# A minibinder on a tryptophan-centred surface of an SseB domain protein

A tryptophan on one of the target's helices was the landmark of this site, with nonpolar side chains around it and charged ones farther out. The target was an SseB protein N-terminal domain-containing protein from Chloroflexota, possibly just one domain of it, and the binder was a 63-residue miniprotein that met it with two helices.

Target sequence: MFATLLDPAAFSSEPESNAAIHFVECPELTDAEPTSRDHLAERMAALAGVHRALLPVGGNLVGMTRDEWLQIPAESLVINPIRDPESWRAAATWPGDRGLILALVPAPGDEAAEPLEILLWAVRYAASLGGRGLDRVGVAGMLPIAKGAPDPAEAEKRIALLERLVELSAANEETLRAELDPRAFQPIKRPSR

Starting binder: MIKFKFIFDDDDDSSEELNALLARLLKIAEVVREIFGDDNEEYLESFYGLLEVIFEKKKEEEQ

Folding the sequences together gives this model.
């Protein structure tokens, strides 16, 4: 599992030569733009050779069948499953051998960060879907911009939060009870079921 | 359906921000249950438990 910041300036049509993941803005995946997905599939195919992540923009993510997802060449899908609860519908059909990137940390100015326990739950649940595992889950946040430029101090805080999510997602129950509110880690009461 | 009993109580001390947070989190539970039904019920039970803890924790901090 990995952590990254989403930089809108890096969403240009050409991949960066040293970027680990290339994020492609995809309004075609939302209800904001009734555009043919055939053009999306062609656009993604032209980017072969890098890790391509679909980034829905401009609207709410629409539902797709697994067969429809398989027509679009991409290694990962970006969702915001806390602020767009309907995006779990996409996760339900997204192929289990592909990555899910959870955009969990918003830009500054939307400072209502979700409780860490809820963010961790979202990571674990995404990893459980389709046998994906933690190795195919990533966490992301928006690069903080203040006065038209990146804010290094806010970026550092957001990276630290995302890296803590990566660390805790792999942690055992004892570590979680020590690091987080112990009331948030209620054992499953009926494990034999 | 288990309903988080503190979310819609009339509480003058509850912040509008807390209520908005909990309403959004309940929507997540609604969608997950609709899509997956009983297949992941343990994750839903854990989620409702987290909602209850978060609501109590936030009330304590606002007091």
């Amino acid at each position: 599992m990995f952590a990254t910041l989403l930089d809108p300036a890096a969403f240009s049509s050409e991949p960066e030569s040293n970027a680990a993941i290339h994020f492609v803005e995809c309004p075609e995946l939302t209800d904001a733009e009734p555009t043919s997905r055939d053009h999306l599939a062609e656009r993604m195919a032209a980017l072969a050779g890098v890790h391509r992540a679909l980034l829905p923009v401009g609207g709410n993510l629409v539902g797709m069948t697994r067969d429809e997802w398989l027509q679009i060449p991409a290694e990962s899908l970006v969702i915001n499953p806390i602020r767009d609860p309907e995006s779990w519908r996409a996760a339900a059909t997204w192929p289990g051998d592909r990555g899910l990137i959870l955009a969990l940390v918003p830009a500054p100015g939307d400072e209502a960060a979700e409780p860490l326990e809820i963010l961790l739950w979202a990571v674990r649940y995404a990893a459980s879907l389709g046998g994906r595992g933690l190795d195919r889950v990533g966490v992301a946040g928006m690069l903080p911009i203040a006065k038209g430029a990146p804010d290094p101090a806010e970026a550092e805080k957001r990276i630290a939060l995302l890296e803590r999510l990566v660390e805790l997602s792999a942690a055992n129950e004892e570590t979680l009870r020590a690091e987080l509110d112990p009331r948030a880690f209620q054992p499953i009461k009926r494990p034999s079921r | 359906m288990i309903k988080f009993k503190f979310i819609f109580d009339d509480d003058d001390d509850s912040s509008e921000e807390l209520n908005a947070l909990l309403a959004r989190l309940l929507k997540i539970a609604e969608v997950v249950r609709e899509i997956f039904g009983d297949d992941n019920e343990e994750y839903l039970e854990s989620f409702y438990g987290l909602l209850e803890v978060i609501f109590e924790k936030k009330k304590e901090e606002e007091q």

Every structure and every effect on binding here was computed, not measured.

## Trp121 and its surroundings

We began with F47W, which in this binder reduced predicted binding. Phe47, on the binder's second helix, had rested against the target's Ile118 and Trp121. With tryptophan there, the complex could not be modelled reliably. The larger ring may not have fitted, and the starting sequence remained the working design.

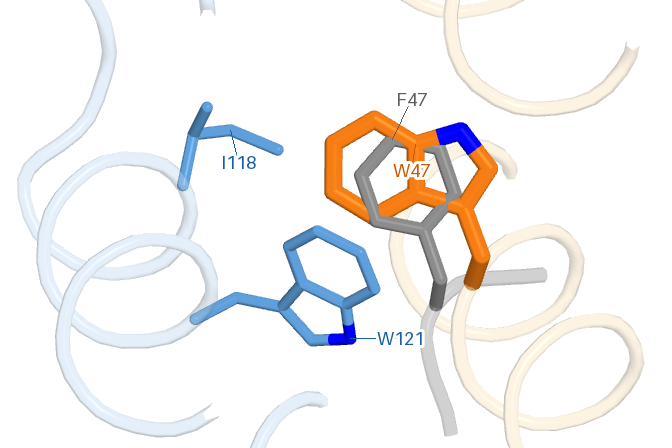
F47W near Ile118 and Trp121, with the old side chain gray, the new one orange and the target's residues blue. Dashes in these pictures mark polar contacts in a single prediction; the text follows the consensus of the predictions, so the two can differ.

V31L with K57V likely made the binder neither tighter nor looser. On the first helix, Val31 had touched the target's Pro85, Glu86 and Arg89, and leucine kept all but Arg89. On the second, Lys57 had only grazed the target's Glu117 and Asp181, and valine found no lasting partner. Neither mutation was kept.

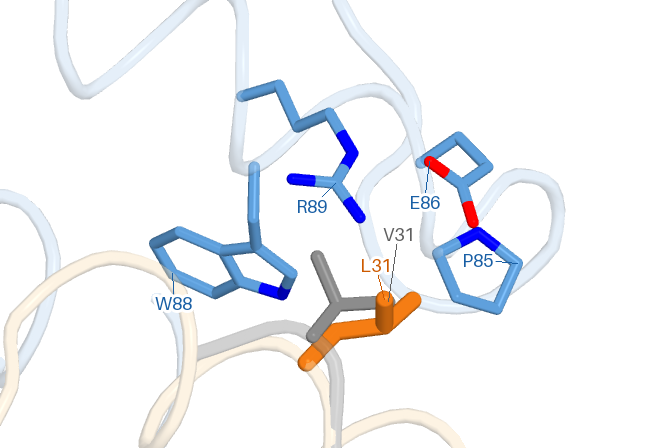
V31L with the target's Pro85, Glu86, Trp88 and Arg89.

For Y43F with F47R, the predicted interface was worse than the working design's. The binder's Tyr43 had lain against the target's Tyr125 and Ser128, with its backbone hydrogen-bonded to Trp121. This variant removed its hydroxyl and put a charge at the nonpolar position 47. No dependable pose emerged, and the two effects could not be separated.

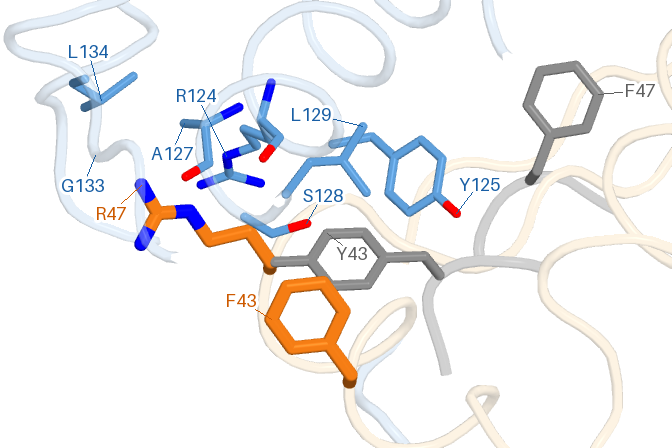
The Y43F and F47R variant laid onto the earlier pose, with target residues including Arg124, Tyr125 and Ser128.

## Along the binder's first helix

Let's talk about K27V. It hurt predicted binding, so it was dropped. The binder's Lys27 had leaned on the target's Pro85 and formed a salt bridge with Glu86. Valine is short, uncharged and less at home in a helix, any of which might explain why the variant's placement became uncertain.

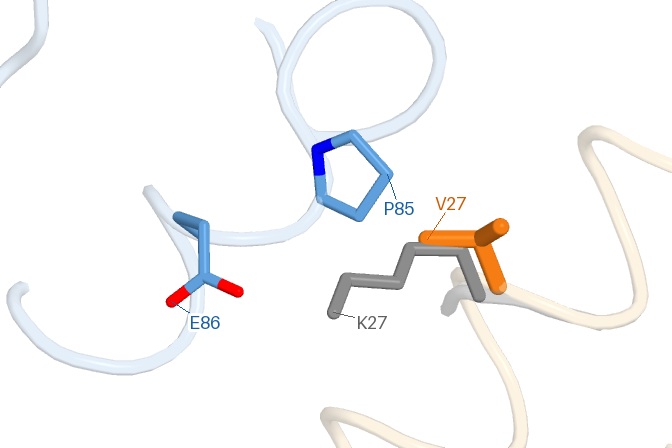
K27V beside the target's Pro85 and Glu86.

With L25V, recognition of the target was expected to deteriorate. The binder's Leu25 had reached the target's Ile118, whereas the valine variant had no trustworthy pose. Valine is just as nonpolar in character, so reach or shape probably mattered, and leucine stayed.

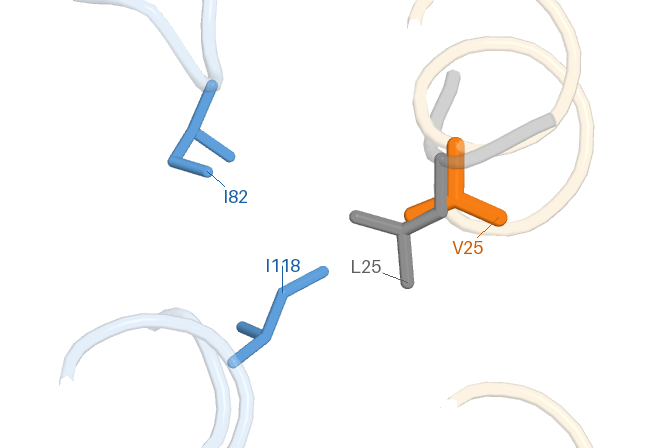
L25V with the target's Ile82 and Ile118.

## Facing the target's helices

In this binder, Y43H did not alter predicted binding. Histidine kept the backbone hydrogen bond to the target's Trp121 and the contact with Tyr125, while letting go of Ser128. A smaller, polar ring apparently sufficed, but the working design retained tyrosine.

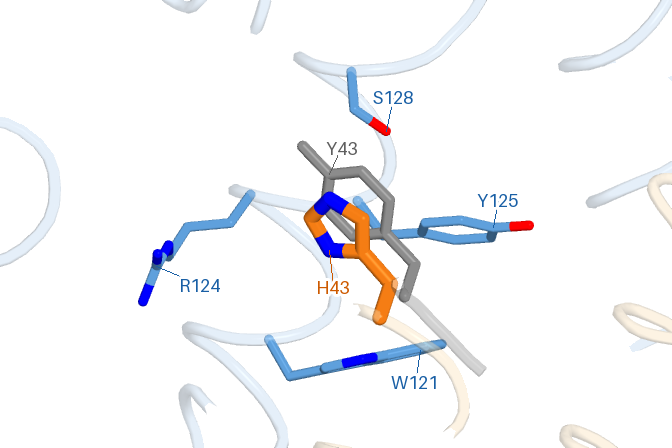
Y43H among the target's Trp121, Arg124, Tyr125 and Ser128.

I35E with F47L likely made a tighter binder, and the pair entered the working design. The binder's Ile35 had sat against the target's Trp88 and Arg89. Glutamate left Trp88, touched Ala92 and added a salt bridge to Arg89, a natural partner for an acid. Leucine at 47 held on to Trp121 but not Ile118, which the binder's Leu21 now reached.

Elsewhere, the binder's Asn40 lost its hydrogen bond to the target's Tyr125, Val31 slipped off Pro85, Ile54 left Pro115, and Lys27 came near the like-charged Arg89. The new salt bridge was a plausible source of the gain, but neither mutation was tested alone.

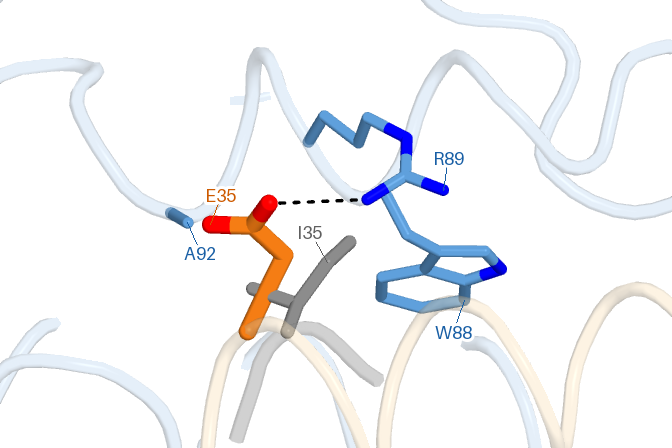
I35E with the target's Trp88, Arg89 and Ala92.

The predicted interface for L50E was far worse than the working design's. Leu50, on the binder's second helix, had nestled among the target's Glu117, Ile118, Trp121 and Ala184. Glutamate would bring a charge into a largely nonpolar spot, next to another acid. That probably explained why no convincing complex was found.

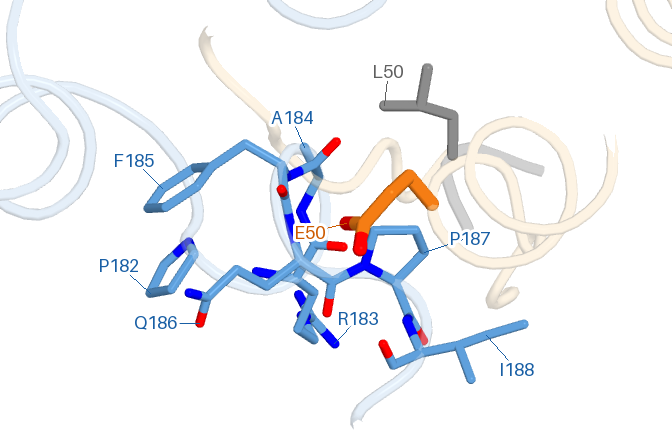
The L50E variant laid onto the earlier pose, with the target's stretch from Pro182 to Ile188.

## The two ends of the interface

Now let's talk about K57R. It helped predicted binding and was carried forward. Lys57, late in the binder's second helix, had no persistent contact, but arginine formed salt bridges with the target's Glu117 and Asp181. Its long reach and broad charged group seemed well suited to neighbouring acids. The pose also shifted: the binder's Glu60 paired with the target's Arg183, and Asn40 regained its hydrogen bond to Tyr125.

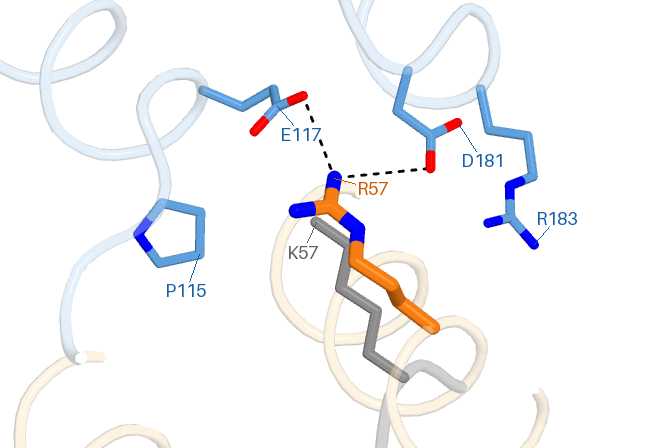
K57R with the target's Pro115, Glu117, Asp181 and Arg183.

With F36E, recognition was expected to improve, and it too joined the working design. Phe36, on the binder's first helix, had covered the target's Ala92, Tyr125 and Leu129. Glutamate made no stable contact, and the only addition was the binder's Lys27 settling against the target's Glu86. The contacts did not explain this result.

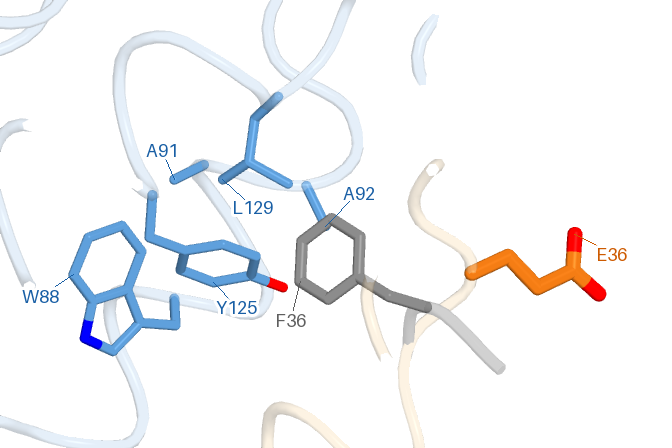
F36E near the target's Trp88, Ala91, Ala92, Tyr125 and Leu129.

In this binder, I54V reduced predicted binding and was set aside. Both isoleucine and valine at this second-helix position touched the target's Ile118. With the partner unchanged, the missing methyl group may simply have left a less snug fit.

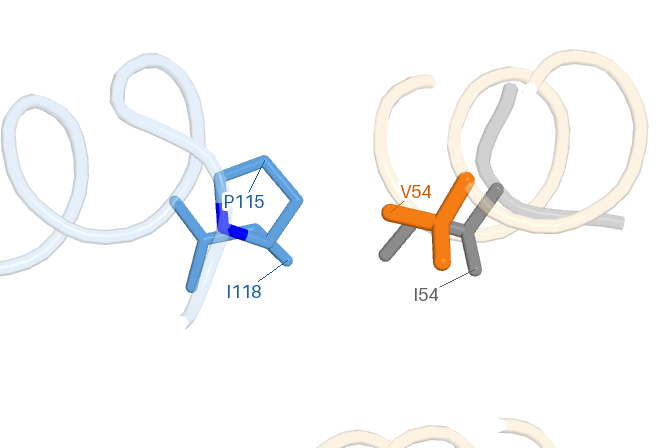
I54V beside the target's Pro115 and Ile118.

## Around Trp88 and Trp121

I28L likely made a looser binder than the working design. On the binder's first helix, Ile28 had fitted among the target's Ile82, Pro85, Trp88 and Trp121. Leucine kept only the tryptophans. The binder's Asn40 also lost hold of the target's Tyr125, although Leu21 picked up Glu114. Since the two side chains are isomers, the position of the branch probably mattered.

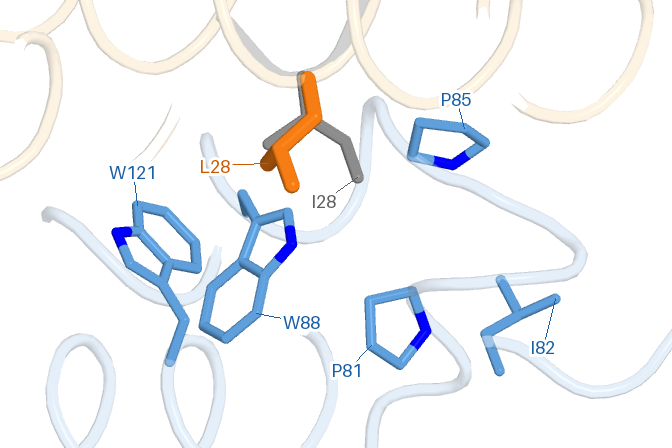
I28L among the target's Pro81, Ile82, Pro85, Trp88 and Trp121.

For E35D, L47R and L50K together, the predicted interface was far worse, and the binder could not be placed with any certainty. Aspartate shortened the acid that had paired with the target's Arg89, while arginine and lysine replaced leucines that had met Trp121. Charge in that nonpolar patch was the likely trouble, in keeping with L50E, though no mutation was isolated here.

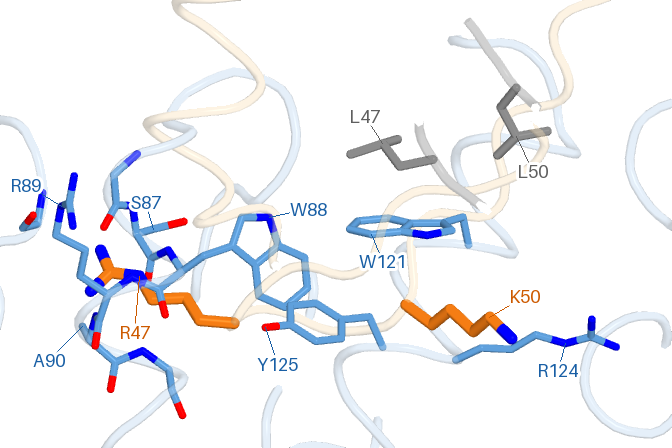
L50K and L47R laid onto the earlier pose, with target residues including Trp88, Arg89, Trp121 and Tyr125.

## The flanks near Arg183 and Tyr125

Let's turn to N40A, G49H and L51I, all on the binder's second helix. Together they helped predicted binding and were adopted. Gly49 had offered no steady contact, whereas histidine hydrogen-bonded to the backbone of the target's Arg183 and lay against Ala184. Alanine at 40 gave up asparagine's hydrogen bond and merely brushed Tyr125. Position 51 had no regular target partner before or after.

The binder's Glu36 also reached the target's Leu129, and Lys27 eased its packing against Glu86. The histidine was an appealing explanation, and replacing glycine may have steadied the helix, but the credit belonged to the set.

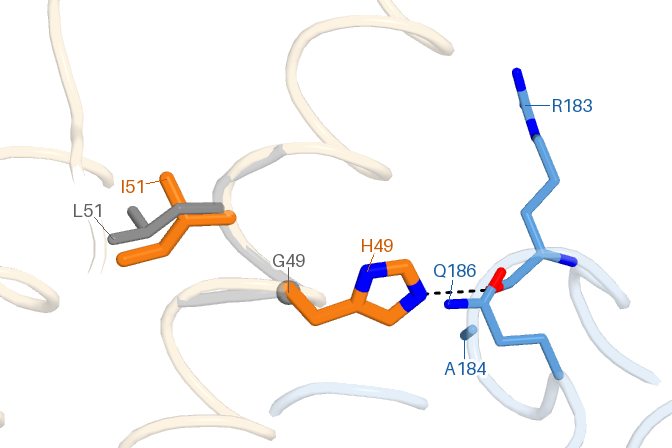
G49H and L51I with the target's Arg183, Ala184 and Gln186.

With L21F and Y43H, recognition was expected to continue unaltered. The binder's Leu21 had touched the target's Pro115, and phenylalanine added Ile82, Glu114 and Ile118. His43 kept the backbone bond to Trp121 and the contacts with Tyr125 and Ser128, gaining a hydrogen bond to Ser128 but losing Arg124. Meanwhile the binder's Val53 lost the target's Asp181 and Ala184. Gains and losses may have cancelled, and the pair was not kept.

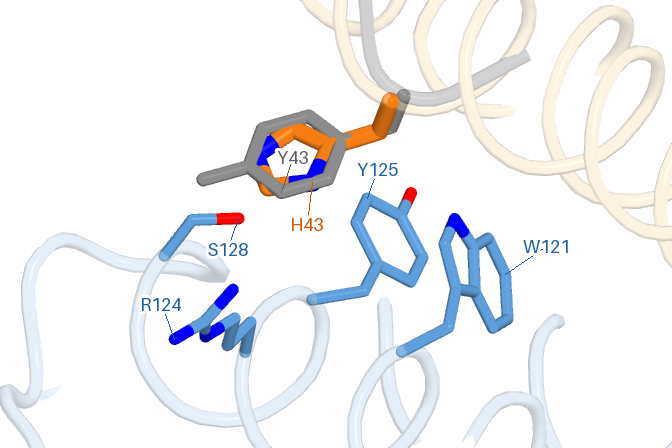
Y43H with the target's Trp121, Arg124, Tyr125 and Ser128.

## The whole interface

The best design carried I35E, F36E, N40A, F47L, G49H, L51I and K57R. Its predicted binding was far better than that of the starting sequence, and its interface was modelled with confidence.

Final binder: MIKFKFIFDDDDDSSEELNALLARLLKIAEVVREEEGDDAEEYLESLYHLIEVIFERKKEEEQ

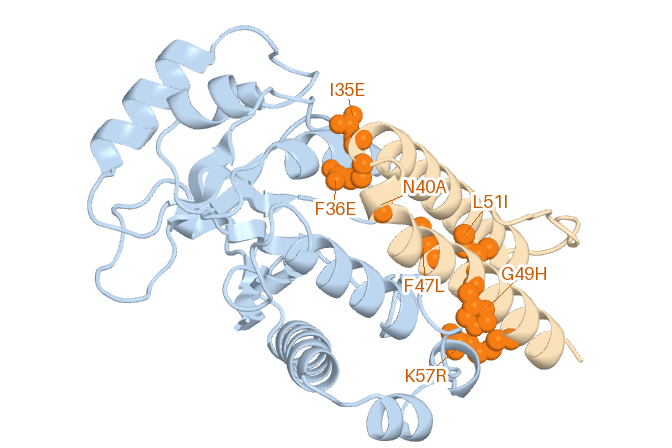
The final complex, with the target pale blue, the binder pale orange and the side chains that differ from the start as orange spheres.

So what did this target want? The predictions favored a closely fitted nonpolar centre around its Ile118 and Trp121, supplied by the binder's Leu25, Ile28, Leu47, Leu50 and Ile54. At binder position 43, tyrosine and histidine served about equally beside the target's Tyr125.

Around that centre, they favored complementary charges: the binder's Arg57 for the target's Glu117 and Asp181, and Lys27 for Glu86. The binder's Glu34 and Glu35 met Arg89, while Glu60 and His49 met Arg183, although Glu35 and His49 were supported only in combination with other mutations. Glutamate was preferred to phenylalanine at 36, for no clear reason.

The predictions argued against charge at binder position 50 and probably at 47, tryptophan at 47, valine at 25, 27 or 54, and leucine at 28.